Client: The target is a bacterial HU family DNA-binding protein.

Target sequence: MTKAELIESVARTVHQPKKTVARTIEVTFQQIAKSIRKEKRFWVPGFGTFSVRRRRARAGFNPRTNTRMTIPSARTVGFRPSPELKKGL

Starting binder: GEEEEEGEGGKLSEEKVILIYLYLLAVEMVVATMYSQGDFEELREFLEEQIAFAEELLRRVRRRDRKLARSIERTLRRLRSIYREISQ

A model of the two together, with the target as the first chain:
């Protein structure tokens, strides 16, 4: 839904077929992912920042299973939107 | 700005519409990643932040672009549903 709406909006704006735009967007995110793995961050002015976050192992409580658990250390992707997305709204 | 716009402001630029759709997609993708990894404490915190930000976007967009507003509402419903699921 959201991806399809993005593709439609971009395709209309640049006057290109949806298939071409979808492929371009897919490759763009693949390149963003590569950049994040290498540089640990991908900053898009006026939009936001993707970053690699380190989640430390910690004790936790899973309310879904009502059990204690150890949450293992991991790396994950975070995102912080720029306040500029709200400007002009 | 179609006649369906009531306030000032008029229509959003094509660039802004695209950026907001891109924002919604980015949030949904990060949520899916955190959920699949079982990182529920980080996910809860992220959802709280993004629900607040998306609600503000909706308030600003609602009278300027109905289609975009409906997309923000749909994303908010998904985010809130996940938030309730992992907070029980």
């Amino acid at each position: 839904m959201t991806k399809a709406e993005l593709i439609e909006s971009v395709a209309r704006t640049v006057h290109q077929p949806k298939k071409t735009v979808a492929r371009t967007i897919e490759v763009t995110f693949q390149q963003i992912a590569k950049s994040i793995r290498k540089e640990k961050r991908f900053w898009v002015p006026g939009f936001g920042t993707f970053s690699v976050r380190r989640r430390r192992a910690r004790a936790g409580f899973n309310p879904r299973t009502n059990t204690r658990m150890t949450i293992p250390s991991a790396r994950t992707v975070g995102f912080r939107p720029s306040p500029e997305l709200k400007k002009g709204l | 700005g179609e006649e369906e716009e009531e306030g000032e402001g008029g229509k959003l630029s094509e660039e802004k519409v695209i950026l907001i759709y891109l924002y919604l997609l980015a949030v949904e993708m990060v949520v899916a990643t955190m959920y699949s990894q079982g990182d529920f404490e980080e996910l809860r915190e992220f959802l709280e932040e993004q629900i607040a930000f998306a609600e503000e976007l909706l308030r600003r967009v609602r009278r300027r672009d109905r289609k975009l507003a409906r997309s923000i509402e749909r994303t908010l419903r998904r985010l809130r549903s996940i938030y309730r699921e992992i907070s029980q």

Consultant: All the structures and outcomes here are computed predictions about the interface, not measurements.

Client: What does the binder swap Q37G do?

Consultant: Q37, in helix 1, hydrogen-bonds to target T76. With glycine the modelled interface deteriorates sharply, and the binder cannot be placed reliably. Beyond removing that bond, flexible glycine may loosen the helix. The starting design remains the current lead.

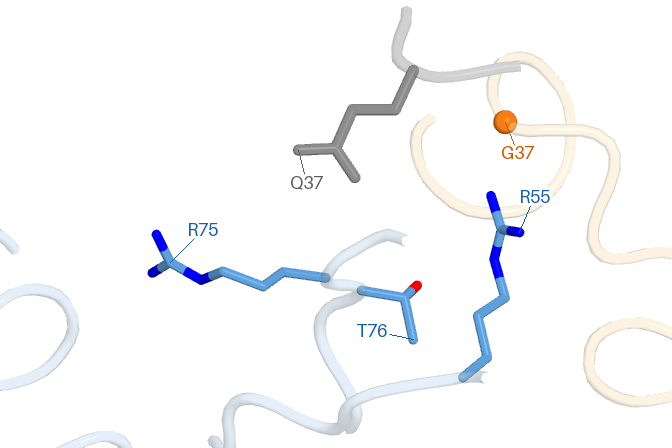
Q37G near target R55, R75 and T76, with the old side chain gray, the new residue orange and target residues blue. Here and below, any dashes link polar atoms that lie close in one sampled model; the discussion ignores those that don't recur across predictions.

Client: And R60N, in helix 2?

Consultant: R60 lies against target K86 and L89 and hydrogen-bonds to the K86 backbone, despite their like charges. The swap is expected to hurt. N60 retains only L89, which binder V61 stops touching, while binder E56 gains a salt bridge to K86. Arginine's reach probably outweighs the repulsion.

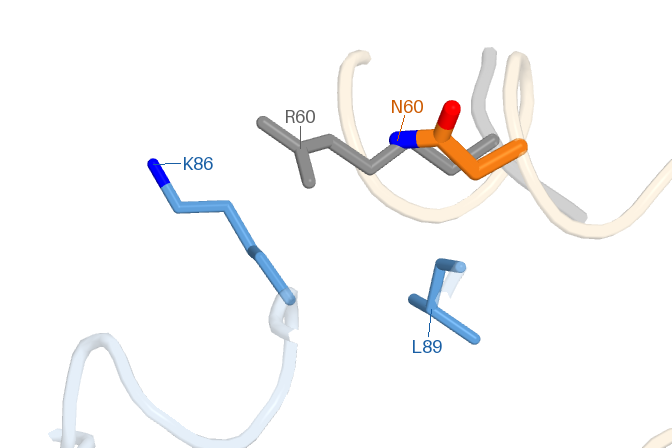
R60N beside target K86 and L89.

Client: What about Q88S, at the binder's tail?

Consultant: Q88 only grazes target P63, and serine is predicted to be harmless. It has no steady partner. Binder V30 and Q37 lose their contacts with target V77 and T76, suggesting that the Q37 hydrogen bond itself is dispensable. Neutral swaps like this are not carried forward.

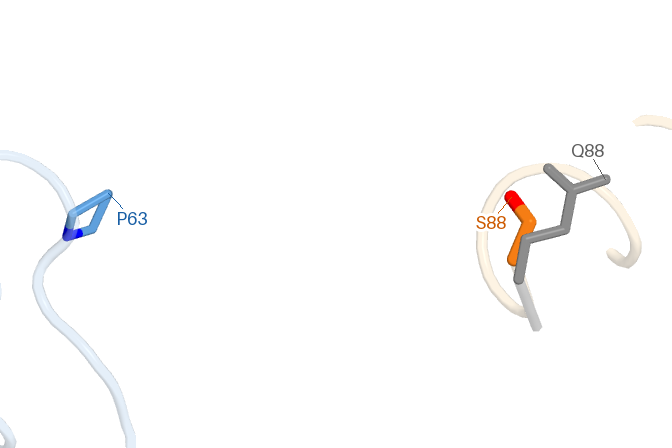
Q88S near target P63.

Client: How does I18A fare?

Consultant: I18, in helix 1, rests against target S9, V10 and T13. Alanine is predicted to destabilize the complex greatly, leaving no dependable arrangement. A lone methyl group is probably too small to cover this stretch of target helix.

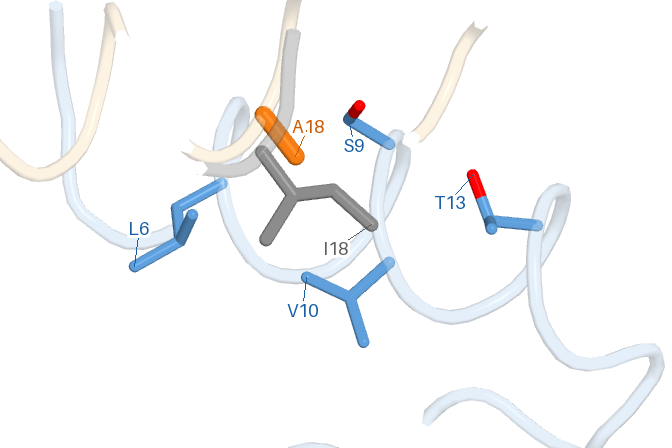
I18A with target L6, S9, V10 and T13.

Client: And I18V, at the same spot?

Consultant: This trims just one carbon from the side chain covering those residues, yet it too is predicted to be very harmful. V18 keeps target S9 and V10 but misses T13, and hydrogen bonds to target T2 and T76 disappear elsewhere. Isoleucine's full length seems to matter.

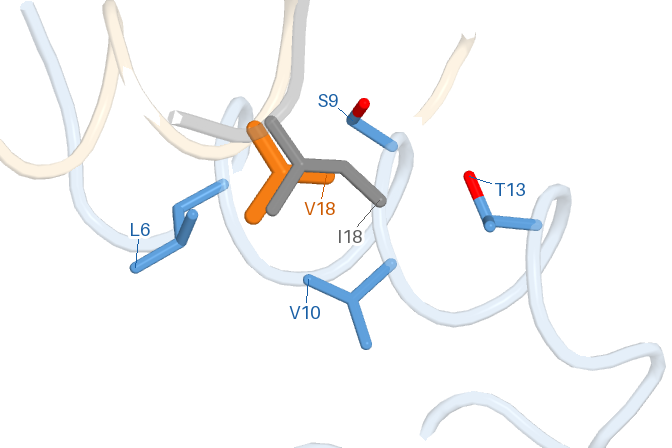
I18V facing target L6, S9, V10 and T13.

Client: What happens with L57W?

Consultant: L57, in helix 2, leans on target K86. Tryptophan is predicted to diminish binding severely. No trustworthy placement emerges, perhaps because the double ring is too bulky for this space.

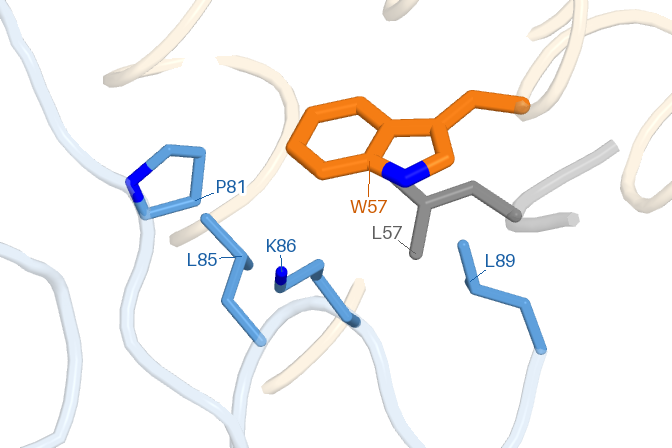
L57W among target P81, L85, K86 and L89.

Client: Does E85D change anything?

Consultant: E85, in helix 3, only brushes target R64. The modelled interface holds about level. D85 has no lasting contact, as suits a peripheral position, while target T76 trades its bond with binder Q37 for contact with binder E42.

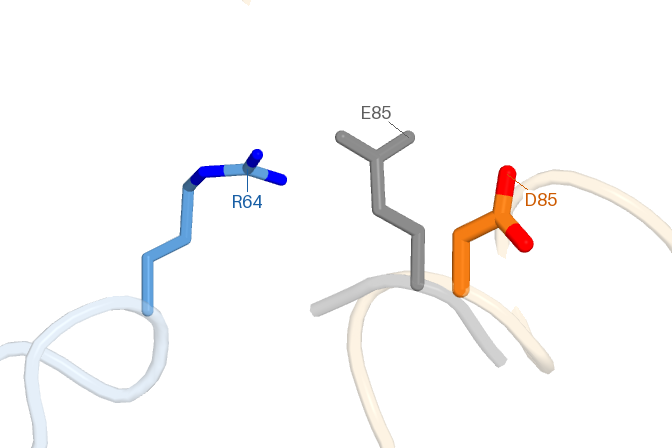
E85D near target R64.

Client: Suppose a design combines E42M, L57M, E85D and Q88H.

Consultant: E42, in helix 2, forms salt bridges with target R53 and R58 and touches R55. L57 meets target K86, and the other two are peripheral. The set is predicted to be harmless. M42 lies along target R53, R55 and T76, possibly replacing charge pairing with nonpolar contact. M57 skims target L85 and L89, while D85 and H88 lack steady partners.

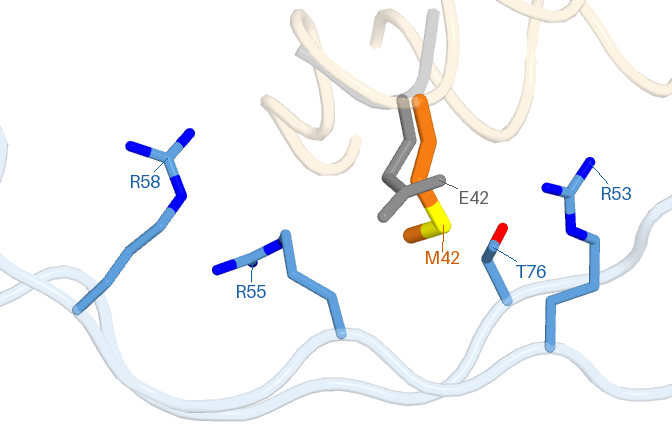
E42M with target R53, R55, R58 and T76.

Client: And E85N alone?

Consultant: Removing the charge that brushes target R64 is expected neither to help nor to hurt. N85 makes no consistent contact, again suggesting that this position contributes little.

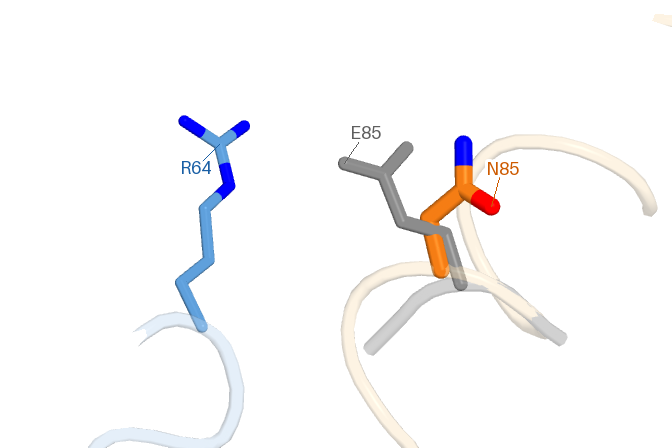
E85N beside target R64.

Client: How about K16E, L22E, Y35M and I86V together?

Consultant: In helix 1, K16 hydrogen-bonds to the backbone of target E84, L85 and K87, and L22 nestles against target L6, F29 and F47. Y35 and I86 merely graze target R64 and P63. The modelled interface deteriorates badly, with no reliable fit. Glutamate cannot donate lysine's hydrogen bonds and suits a greasy patch poorly, so K16E and L22E are plausible causes, though neither is isolated.

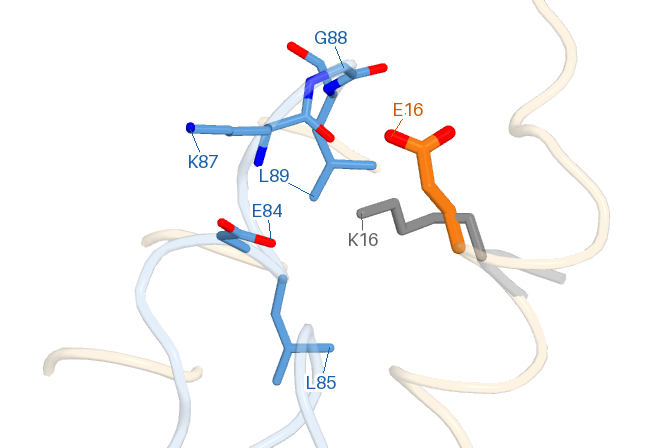
K16E, laid onto the earlier design's pose, with target E84, L85, K87, G88 and L89.

Client: What of I20F, L57F, R60H and R64Y?

Consultant: The original residues surround the target's tail, touching K86 or L89, and binder R60 and R64 hydrogen-bond to the backbone of target K86 and G88. This design is expected to hurt greatly, and its position on the target is uncertain. The rings may crowd the tail while sacrificing those bonds, but no single swap can be blamed.

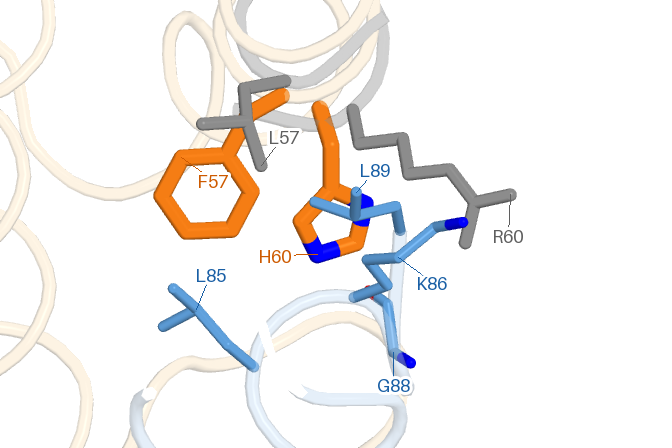
R60H and L57F near target L85, K86, G88 and L89.

Client: What about Y21L, L25Y, M34Y and E41D?

Consultant: In helix 1, Y21 touches target E5, L6 and S9, L25 meets target K3 and F29, and M34 skims target T76 and V77. E41, in helix 2, contacts target R58. Together the swaps are predicted to boost binding, and this becomes the current lead.

Y25 adds target L6, while Y34 settles onto T76 and V77 and hydrogen-bonds to the V77 backbone. L21 gives up S9, and D41 has no steady contact. The tyrosines may fill out the interface, though the credit belongs to the set.

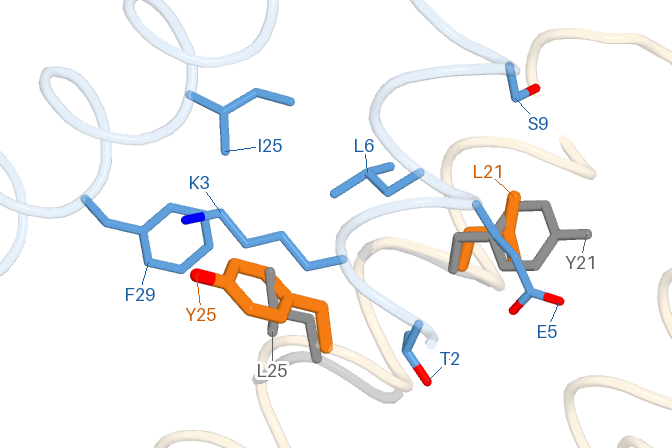
L25Y and Y21L with target K3, E5, L6, S9 and F29.

Client: How does A26T do on that background?

Consultant: A26, in helix 1, faces target F50 and F79. The modelled interface improves, so threonine joins the current lead. T26 keeps both contacts, and binder Y23 gains target F47. A slightly larger side chain probably fits this aromatic surface more snugly.

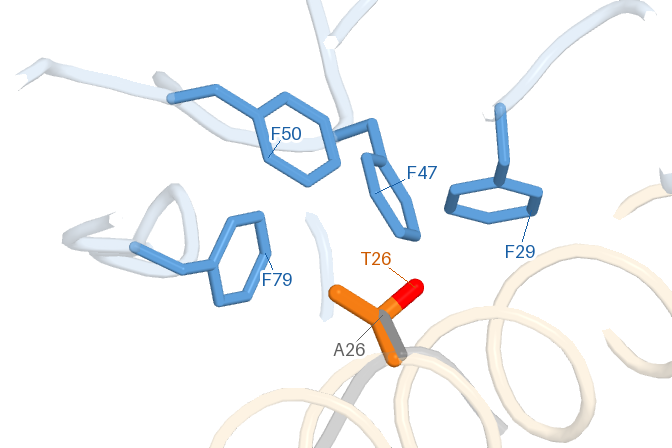
A26T among target F29, F47, F50 and F79.

Client: And Y25Q, D39N, F40P and F53A?

Consultant: Y25 touches target K3, L6 and F29, and loop residue D39 pairs with target R55. In helix 2, F40 has no regular partner, while F53 covers target P81, L85 and K86. The combination is predicted to destabilize the complex severely, and no credible placement remains. Lost aromatic packing could be responsible, as could proline constraining the backbone.

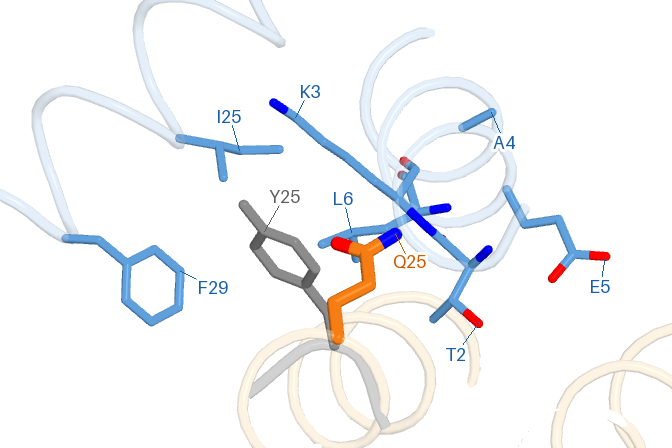
Y25Q, laid onto the earlier design's pose, near target K3, L6, I25 and F29.

Client: What does T26Y do?

Consultant: T26 sits against target F50 and F79. Tyrosine is predicted to be very harmful. It touches target I25, F29, F47 and F50 and bonds to the I25 backbone, but loses F79, while binder E28 loses its bond to target T2. Despite the added contacts, the ring probably shifts the helix out of its fit.

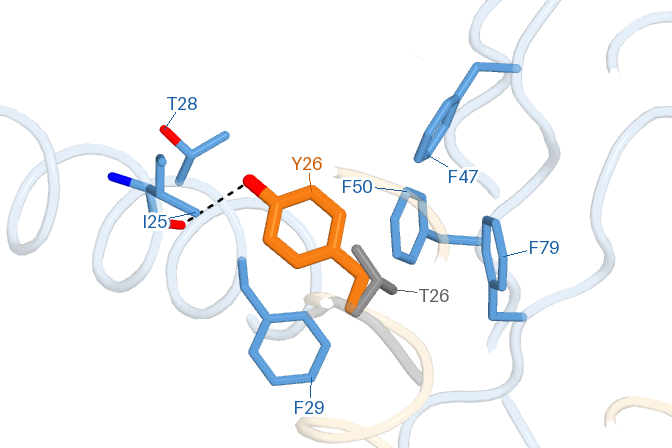
T26Y among target I25, F29, F47, F50 and F79.

Client: And E14D?

Consultant: E14, early in helix 1, makes only glancing contact with target T13 in the current lead. The modelled interface is essentially unchanged. D14 grazes T13 too, so the shortening seems unimportant.

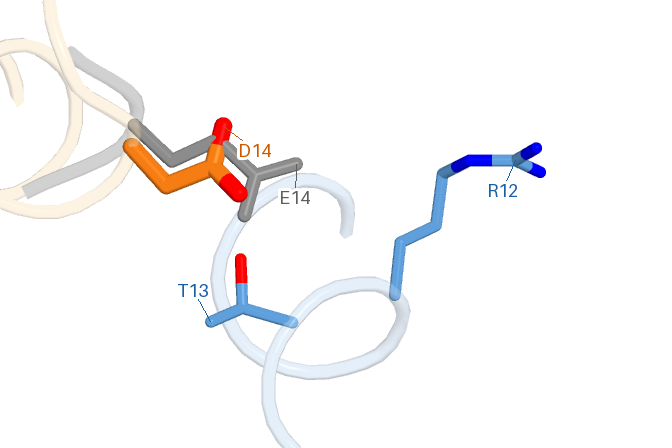
E14D beside target R12 and T13.

Client: How do T26A, Y34N, S36A and S71T fare together?

Consultant: T26 meets target F50 and F79, Y34 covers target T76 and V77, S36 has no steady partner, and S71, in helix 3, bonds to target E5. The design is predicted to diminish binding greatly. A26 keeps only F50, N34 keeps only the V77 backbone bond, and T71 just brushes target M1. Binder L21 also leaves target E5 and L6. Several losses probably add up.

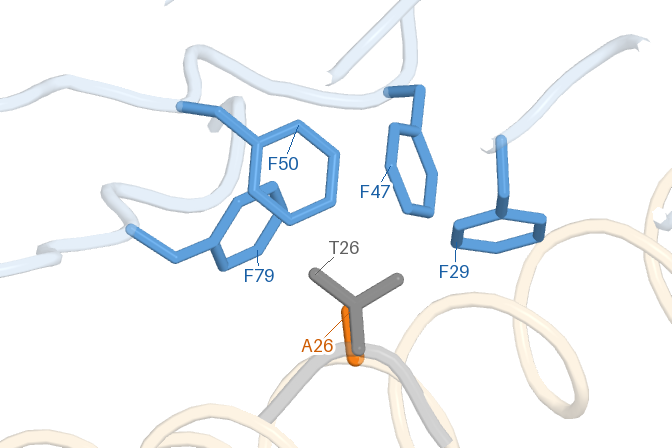
T26A with target F29, F47, F50 and F79.

Client: What about Y34L, Q50F, F53D and S71K?

Consultant: Y34 and S71 have the contacts just described, Q50 in helix 2 skims target F79 and P81, and F53 covers target P81, L85 and K86. The modelled interface deteriorates steeply, leaving the binder's position unresolved. Putting a charge on the nonpolar patch under F53 is a plausible cause, though the other swaps may contribute.

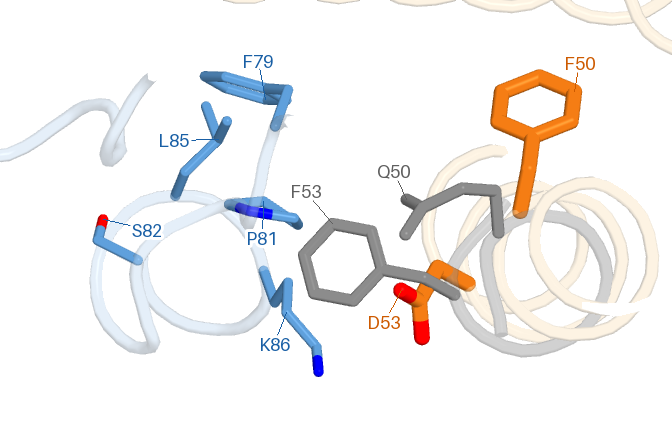
F53D and Q50F near target F79, P81, L85 and K86.

Client: And D39A?

Consultant: D39, in the loop after helix 1, forms a salt bridge with target R55. Alanine is predicted to stabilize the complex and is kept. A39 rests against R55, and binder E42 gains packing against target R53. An exposed salt bridge may be worth little, but the contacts do not fully explain the gain.

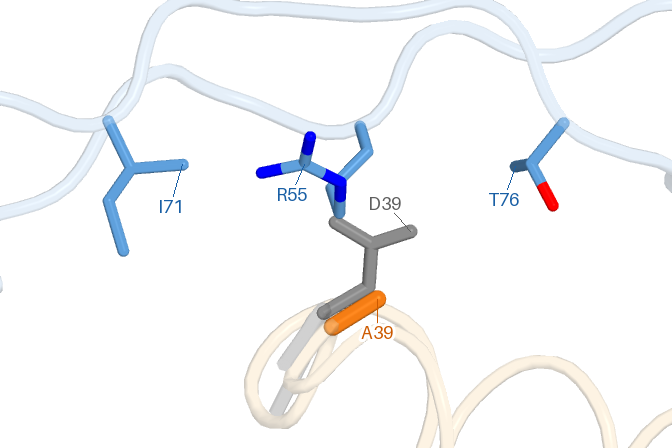
D39A with target R55, I71 and T76.

Client: Which design is best overall?

Consultant: The one carrying Y21L, L25Y, A26T, M34Y, D39A and E41D. Its modelled interface improves greatly on the start and is predicted with confidence.

Final binder: GEEEEEGEGGKLSEEKVILILLYLYTVEMVVATYYSQGAFDELREFLEEQIAFAEELLRRVRRRDRKLARSIERTLRRLRSIYREISQ

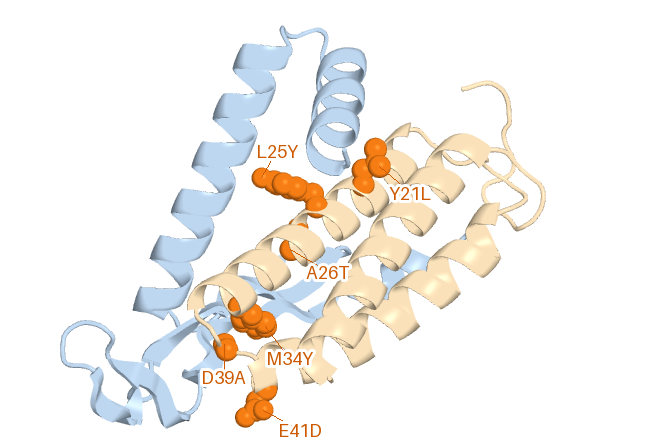
The final complex, with the target pale blue, the binder pale orange and side chains that differ from the start as orange spheres.

Client: So what does this target want from a binder?

Consultant: The predictions favor a largely nonpolar face on helix 1. That means isoleucine at 18 against the target's first helix, with L22, Y23 and a compact residue at 26, preferably threonine, against target F29, F47, F50 and F79. Tyrosines at 25 and 34 are favored as part of a set that includes L21 and D41.

Around the target's tail, the models favor nonpolar packing from binder F53 and L57 and backbone hydrogen bonds from long, basic K16, R60 and R64, although only 57 and 60 are examined singly. Near target R55, alanine at 39 is preferred to aspartate, while binder positions 14, 85 and 88 tolerate modest swaps.

The predictions argue against shortening I18 or R60, large rings at 26 or 57, glycine at 37 and, less certainly, charges at 22 or 53. They reward side chains of the right size more consistently than extra contacts or salt bridges.